Biochemist: The target is a periplasmic protein from Gammaproteobacteria, or possibly one domain of it. What is the site like?

Structural biologist: Mostly helical, with an adjoining strand and loops, and a mix of nonpolar and charged side chains. Every structure and binding outcome here is a computer prediction, not a measurement.

Biochemist: The binder is an antibody Fv, numbered sequentially along each chain.

Target: MNQSILFPELEQWQAPSSTITFPAMVNGFQVTCAIRQADLQVLAARVGAEEGHQAPLTLFQALRWQLEEYAEREIIDDAYDDQGWVWISACER

Starting design: VH: QVQLVQSGAEVKKPGASVKVSCKASGYRFLLYFMHWVRQAPGQGLEWIGEFLPLFDYTNYNEKFKSKATMTVDTSTNTAYMELSSLRSEDTAVYYCASETVLPSEPPGRYWGQGTLVTVSS VL: DIQMTQSPSSLSASVGDRVTITCSASSSVNSLYWYQQKPGKAPKLLIYDASSLQSGVPSRFSGSGSGTDYTFTISSLQPEDIATYYCQQLDTNSWTFGQGTKVEIK

Here is the predicted structure of the unmutated complex.
């Protein structure tokens, strides 16, 4: 599979939905990737990356490599939601 | 639907090694722990360890750290466990079991069918 | 490490009897799981979080307890309940199983 997938460091906290969004550039087109704060906190706790109470963006940045790797895999598998977003979630679509 | 399909039974001599596979389907492989559990004939269940593919995170039962090596192949959604320096007391059924790291289902819901490893002279 | 001790190790009861199995942890745990294992089969989850019944599991199975002491009950033993039952904790760095309780029909 010959795809160009890049992740600019442009993550944003979306307070109304308690969500972090971050872009991926897929063959030059922007795709929105997202993770809910609650899921990020659970993931961090299980792998020992949580050091108490952290701001959502700080926690994202600590796990950036793995979160981008997961999003990349979802993009390769064409796993977009109805609005073209890629979610970091354990739920099947 | 979630499925964990393990490799077939193995017969080995003492001192050899064996690699058991567990192919996963029906869930997001990168975000599930894969656990390994063994059961010697007529005995209880012993936890060997867990692997979380996304983080290349391993956590071994101390008893098995020098015996077992867990790996994954994310391109085939397959977990492996290699047992080294086999002895007769390593004869057991070896199970894989999956656990989601993000909340959706209880741990221990999905198990492979088991792989019998027999170590005999 | 937390050790899990089940009692009894084996039991024999008649169809319709109430069966009770206990599981004691060497230190407090937040949740406990119960499995049924029939010969030649993988363990099957029956009870999670001490008292929650897994989907598709008959209501004659139940669990209770907290801290270090947990109880698993079959309210009316059926022939298909012949199996070995295991408790399990997973609160700490590892999965720990009880030694198992073999249940037989008289």
């Amino acid at each position: 599979m010959n795809q160009s997938i890049l992740f600019p460091e442009l993550e944003q906290w979306q307070a109304p939905s308690s969500t972090i969004t971050f872009p991926a550039m897929v063959n030059g087109f922007q795709v929105t990737c997202a993770i809910r704060q609650a899921d990020l906190q659970v993931l961090a706790a299980r792998v020992g990356a949580e050091e108490g109470h952290q701001a959502p963006l700080t926690l994202f940045q600590a796990l950036r490599w793995q979160l981008e790797e997961y999003a990349e895999r979802e993009i390769i598998d064409d796993a977009y939601d109805d609005q073209g977003w890629v979610w970091i979630s354990a739920c099947e679509r | 639907q979630v499925q964990l399909v393990q490799s077939g039974a193995e017969v080995k001599k003492p001192g050899a090694s064996v690699k058991v596979s567990c192919k996963a389907s029906g869930y997001r492989f990168l975000l599930y722990f894969m656990h390994w559990v063994r059961q010697a004939p007529g005995q209880g269940l012993e936890w060997i360890g867990e692997f979380l593919p996304l983080f290349d995170y391993t956590n071994y039962n101390e008893k098995f750290k020098s015996k077992a090596t867990m790996t994954v192949d994310t391109s085939t959604n397959t977990a492996y466990m290699e047992l080294s320096s086999l002895r007769s007391e390593d004869t057991a059924v070896y199970y894989c079991a999956s656990e989601t790291v993000l909340p959706s289902e209880p741990p221990g819901r999905y198990w492979g069918q088991g792989t019998l490893v027999t170590v005999s002279s | 490490d937390i050790q899990m001790t089940q009692s009894p190790s084996s039991l024999s009861a008649s169809v319709g009897d109430r069966v009770t199995i206990t599981c004691s942890a060497s230190s407090s745990v937040n949740s406990l799981y119960w499995y049924q294992q029939k010969p030649g089969k993988a363990p099957k989850l029956l009870i999670y979080d001490a008292s929650s019944l897994q989907s598709g599991v008959p209501s004659r199975f139940s669990g209770s307890g907290s801290g270090t002491d947990y109880t698993f009950t079959i309210s009316s033993l059926q022939p298909e309940d012949i199996a070995t039952y295991y408790c399990q904790q997973l609160d700490t760095n590892s999965w720990t199983f009880g030694q198992g309780t073999k249940v037989e029909i008289k």

Residues marked heavy or light are the antibody's; the rest are the target's. Each trial modifies the best design so far, the baseline.

The first is heavy p.Leu31Ile/p.Leu54Phe/p.Phe55Thr. Heavy Leu31 contacts Tyr70, Ile88 and Ser89; heavy Leu54, Gln66 and Tyr70; heavy Phe55, Leu43, Val47, Leu63 and Gln66. How would you describe the impact on binding?

Structural biologist: Strongly negative, by prediction. No reliable pose emerges. Nonpolar packing may be disrupted, but no single swap can be blamed.

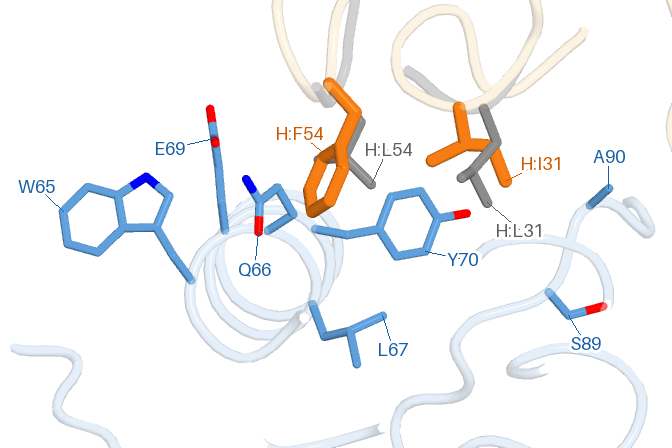
Heavy p.Leu31Ile/p.Leu54Phe overlaid on the earlier pose near Gln66, Tyr70 and Ser89, with old side chains gray, new ones orange and target residues blue. The close-ups each come from a single predicted structure, whose polar contacts are dashed; a bond that most other predictions lack is treated as absent in the text.

Biochemist: Would heavy p.Leu54Asn alone, beside Gln66 and Tyr70, help or hurt?

Structural biologist: Hurt badly, the model predicts, and the docking becomes uncertain. A polar amide probably cannot replace leucine's greasy contact with the tyrosine ring.

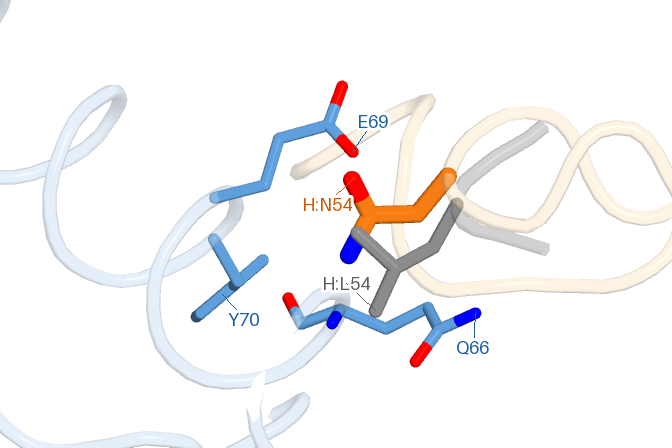
Heavy p.Leu54Asn overlaid on the earlier pose, with Gln66, Glu69 and Tyr70.

Biochemist: Heavy Gly108, in CDR-H3, has no stable target contact. Summarise the consequence of p.Gly108Lys.

Structural biologist: Enhanced predicted binding, so this becomes the baseline. The lysine grazes Ala90 and Glu92, and its positive charge may suit that acidic neighbour.

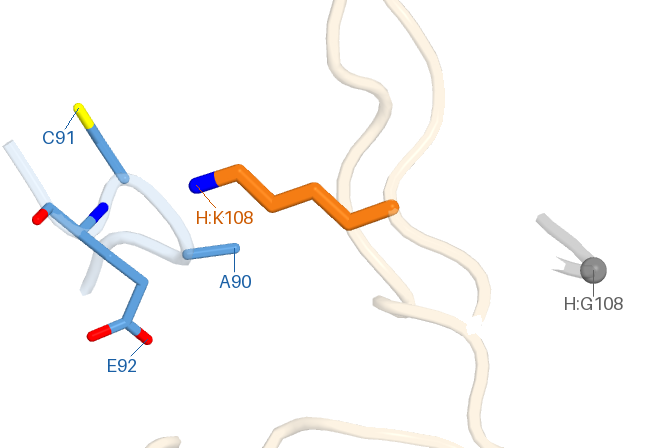
Heavy p.Gly108Lys near Ala90 and Glu92, with the old binder overlaid on the new pose.

Biochemist: Heavy Leu31 now rests against Tyr70. What is the impact of p.Leu31Val?

Structural biologist: Negative, in the model. Valine still reaches Tyr70, but heavy Leu30 loses that ring and heavy Thr74 loses its backbone hydrogen bond to Arg73. The shorter side chain may shift how the loop sits.

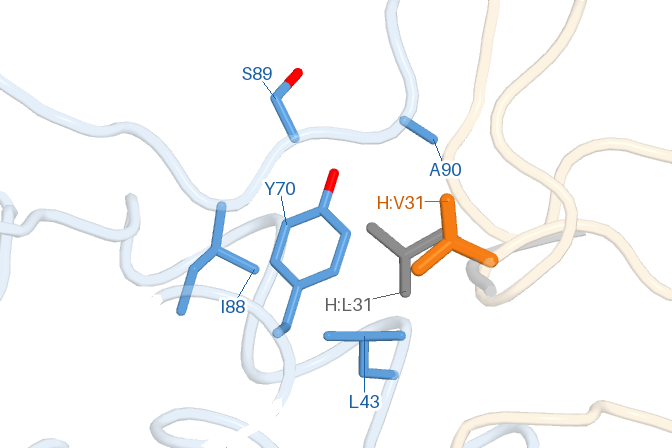
Heavy p.Leu31Val with Leu43, Tyr70 and Ile88.

Biochemist: Heavy Glu50 forms a salt bridge with Arg46. Does p.Glu50Asp help or hurt?

Structural biologist: It is predicted to hurt. The bridge disappears, presumably because aspartate is too short. Heavy Thr100 and Val101 gain backbone hydrogen bonds to Arg46, and heavy Arg28 shifts toward Asp77, apparently without compensating.

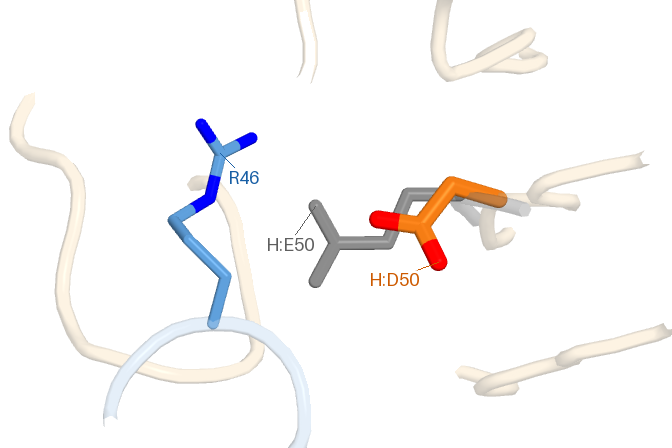
Heavy p.Glu50Asp with Arg46.

Biochemist: Next is heavy p.Glu99Pro/p.Val101Ser/p.Leu102Phe. Heavy Glu99 also pairs with Arg46, heavy Val101 contacts Leu43 and Arg46, and heavy Leu102 meets Asp39, Ser89 and Ala90. The consequence?

Structural biologist: Greatly reduced predicted binding, with no trustworthy pose. Losing the acid, adding polarity or adding bulk could each contribute.

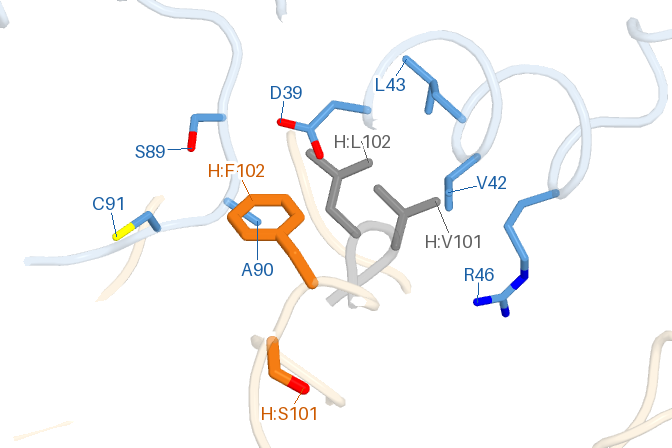
Heavy p.Val101Ser/p.Leu102Phe overlaid on the earlier pose, with Asp39, Leu43, Arg46 and Ala90.

Biochemist: And the impact of heavy p.Phe33Tyr/p.Leu54Phe/p.Phe55Leu? Heavy Phe33 lies against Arg46, heavy Leu54 against Gln66, Glu69 and Tyr70, and heavy Phe55 against Leu43, Val47, Leu63 and Gln66.

Structural biologist: Negative, as computed. Heavy Tyr33 adds a hydrogen bond to Arg46, and heavy Phe54 reaches Leu43 and Leu67. But heavy Leu55 meets only Arg46 and Val47, and the heavy Glu99 salt bridge breaks. Those losses may outweigh the gains.

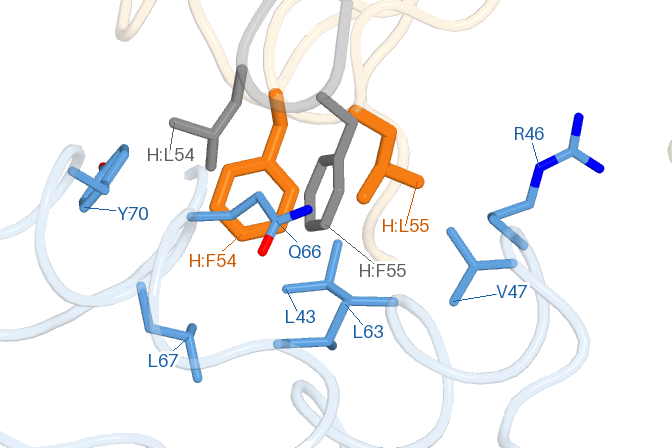
Heavy p.Leu54Phe/p.Phe55Leu with Leu43, Val47, Leu63 and Tyr70.

Biochemist: Would heavy p.Phe33Pro, replacing the ring against Arg46, help or hurt?

Structural biologist: Hurt severely, by prediction; the complex has no dependable arrangement. Proline removes an aromatic face well suited to arginine and may also distort the backbone.

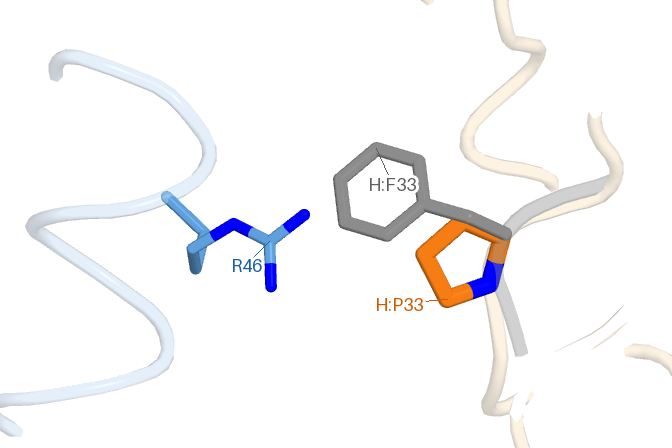
Heavy p.Phe33Pro overlaid on the earlier pose, with Arg46.

Biochemist: Heavy Leu52 only brushes Leu43 and Val47. Summarise p.Leu52Glu.

Structural biologist: Sharply reduced modelled binding, without a credible pose. Burying a charge beside those nonpolar residues is probably costly, however slight the original contact.

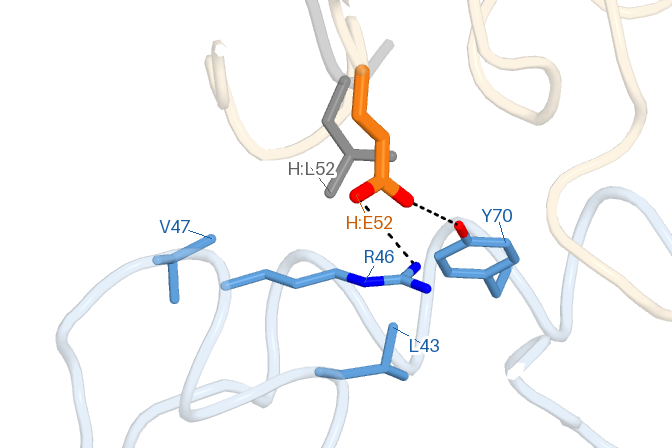
Heavy p.Leu52Glu with Leu43, Arg46 and Val47.

Biochemist: What impact does heavy p.Leu30Asp/p.Tyr32Arg/p.Phe33Asp have? Heavy Leu30 contacts Tyr70 and Arg73, heavy Tyr32 skims Ala90 and Glu92, and heavy Phe33 covers Arg46.

Structural biologist: Very negative, the prediction says, with no settled pose. The new charges look complementary to nearby target residues, but together they probably sacrifice too much packing.

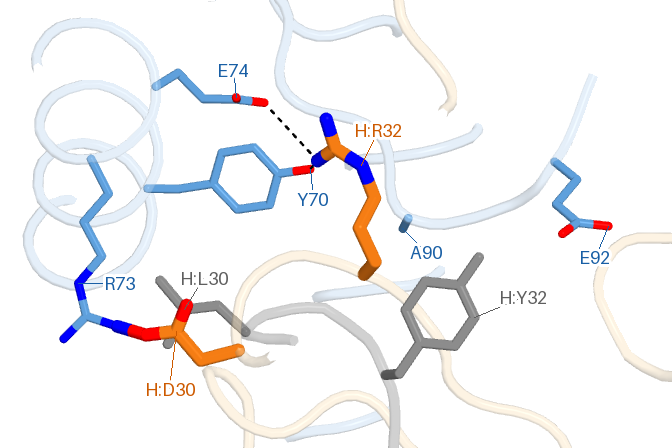
Heavy p.Leu30Asp/p.Tyr32Arg with Tyr70, Arg73 and Glu92.

Biochemist: Does heavy p.Phe55Leu help or hurt by itself, where the ring meets Leu43, Val47, Leu63 and Gln66?

Structural biologist: It hurts predicted binding. Leucine keeps Val47 and Gln66 but loses Leu43 and Leu63. Heavy Leu54 picks up Leu43, yet the pocket seems underfilled.

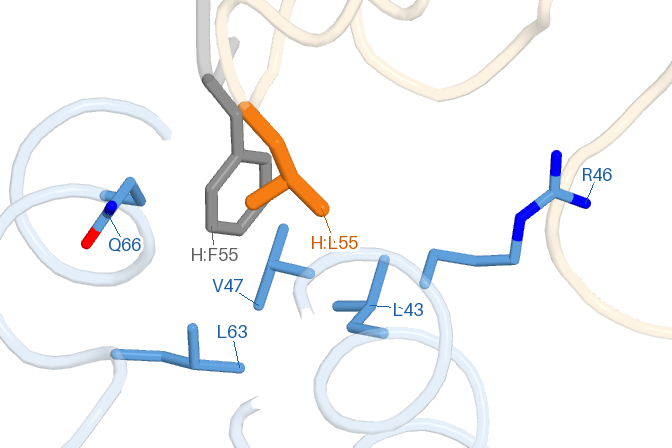
Heavy p.Phe55Leu with Leu43, Val47, Leu63 and Gln66.

Biochemist: Summarise heavy p.Tyr32Ala alone, at that marginal contact with Ala90 and Glu92.

Structural biologist: Enhanced binding is predicted, and the swap joins heavy Lys108 in the baseline. Alanine makes no lasting contact, and the heavy Thr74 hydrogen bond to Arg73 is lost, so the contacts don't explain the gain.

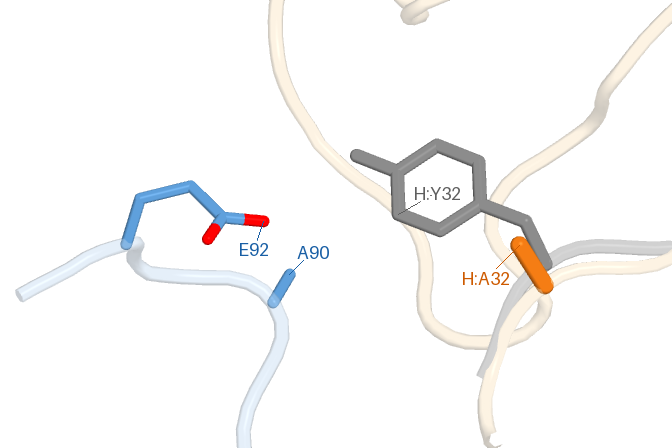
Heavy p.Tyr32Ala with Ala90 and Glu92.

Biochemist: Now heavy p.Thr100Pro/p.Val101Ile with light p.Thr92Tyr. Only heavy Val101 consistently touches the target, at Leu43 and Arg46. The impact?

Structural biologist: Negative, by prediction. Isoleucine keeps the same partners and the other positions stay unengaged. Proline might strain CDR-H3, but the contacts reveal no cause.

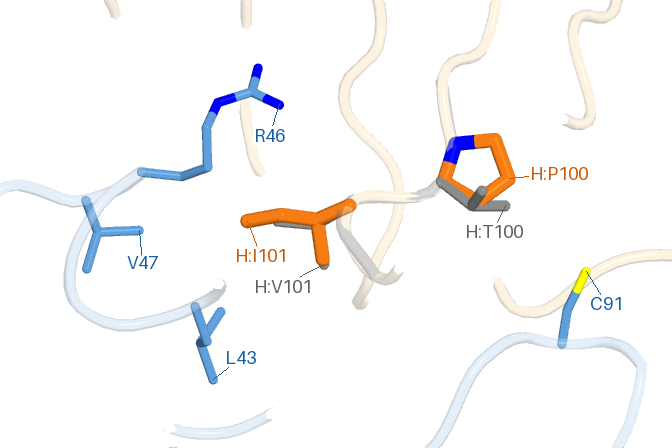
Heavy p.Thr100Pro/p.Val101Ile with Leu43, Arg46 and Val47.

Biochemist: Back to heavy Phe55, in its pocket of Leu43, Val47, Leu63 and Gln66. Would p.Phe55Val help or hurt?

Structural biologist: Hurt greatly, in the model. Like leucine, valine retains only Val47 and Gln66. Its larger penalty suggests that the smaller side chain leaves more empty space.

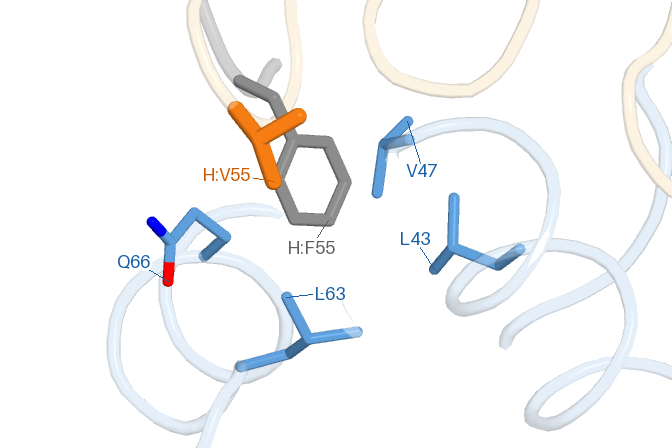
Heavy p.Phe55Val with Leu43, Val47, Leu63 and Gln66.

Biochemist: Light Asn30, in CDR-L1, makes no regular target contact. What follows from p.Asn30Lys?

Structural biologist: Essentially unaltered predicted binding, so the baseline stays. The lysine also finds no partner, probably being too far away.

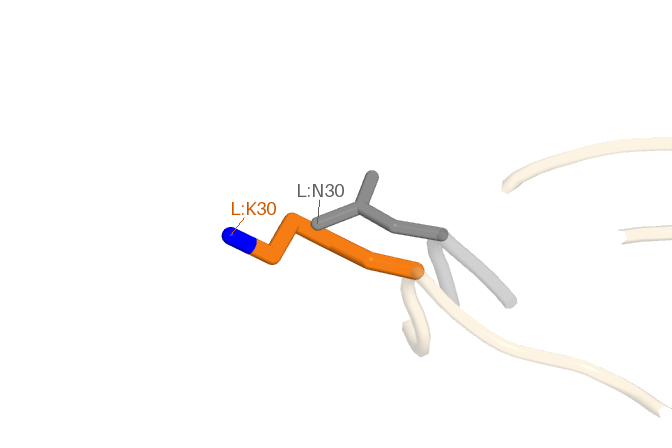
Light p.Asn30Lys, with no target residue near enough to draw.

Biochemist: How would you describe the impact of heavy p.Thr100Val/p.Pro103Leu/p.Glu105Asp? Heavy Pro103 sits on Val42; the others have no persistent contact.

Structural biologist: Positive, as computed, and all three enter the baseline. Heavy Leu103 contacts Ala38 and Val42 and makes a backbone hydrogen bond to Asp39. Heavy Val100 grazes Ala90, while heavy Asp105 stays free. Heavy Leu102 gains Ile88 and heavy Lys108 hydrogen-bonds to the Ala90 backbone, although heavy Val101 leaves Arg46. The loop seems better seated, but the credit is collective.

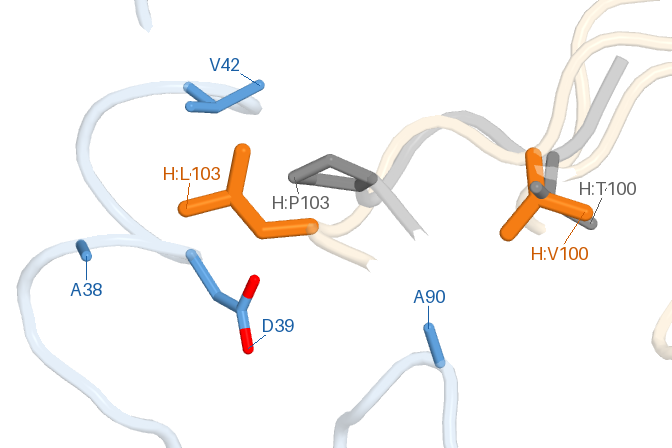
Heavy p.Thr100Val/p.Pro103Leu with Ala38, Asp39, Val42 and Ala90.

Biochemist: With heavy Leu103 against Ala38 and Val42 and bonded to Asp39, does p.Leu103Phe help or hurt?

Structural biologist: It is predicted to hurt badly. The backbone bond survives, but the packing against Ala38 and Val42 goes. Heavy Val101 loses Leu43, and heavy Leu102 loses Ile88 and Ser89. The ring is probably too bulky and displaces the loop.

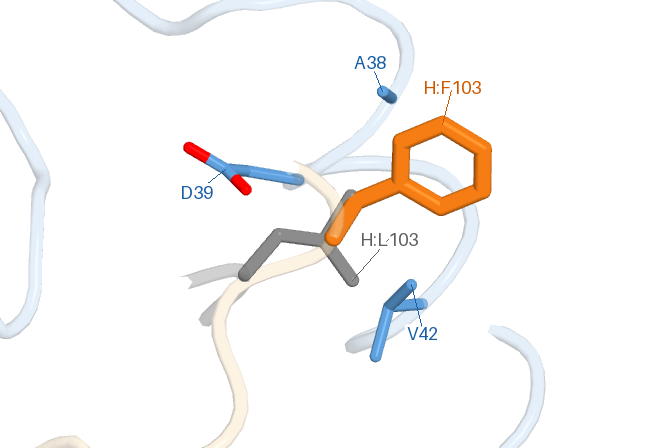
Heavy p.Leu103Phe with Ala38, Asp39 and Val42.

Biochemist: Which design is best overall?

Structural biologist: The one carrying heavy p.Tyr32Ala/p.Thr100Val/p.Pro103Leu/p.Glu105Asp/p.Gly108Lys. It is predicted to bind far better than the start, with a confidently modelled interface.

Final design: VH: QVQLVQSGAEVKKPGASVKVSCKASGYRFLLAFMHWVRQAPGQGLEWIGEFLPLFDYTNYNEKFKSKATMTVDTSTNTAYMELSSLRSEDTAVYYCASEVVLLSDPPKRYWGQGTLVTVSS VL: DIQMTQSPSSLSASVGDRVTITCSASSSVNSLYWYQQKPGKAPKLLIYDASSLQSGVPSRFSGSGSGTDYTFTISSLQPEDIATYYCQQLDTNSWTFGQGTKVEIK

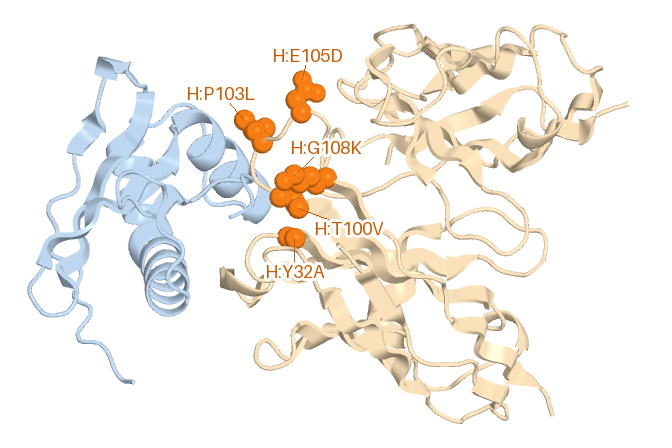
The final complex, target pale blue and binder pale orange, with side chains that differ from the start as orange spheres.

Biochemist: So what does this target want from a binder?

Structural biologist: The predictions favor an interface carried by the heavy chain. Heavy Phe55 supplies a large ring to the pocket of Leu43, Val47 and Leu63, with a nonpolar heavy Leu52 alongside. Leucines at heavy 30, 31 and 54 surround Tyr70. Arg46 takes an aromatic face from heavy Phe33 and salt bridges from heavy Glu50 and Glu99, while heavy Arg28 pairs with Glu74.

In CDR-H3, they favor aliphatic side chains at heavy 101 to 103, spanning Leu43, Ile88, Ala38 and Val42, and lysine at heavy 108 near Ala90. Alanine is preferred to tyrosine at heavy 32. Avoid shortening heavy 31, 50 or 55, making heavy 52 or 54 polar, and putting proline at heavy 33 or a bulky ring at heavy 103.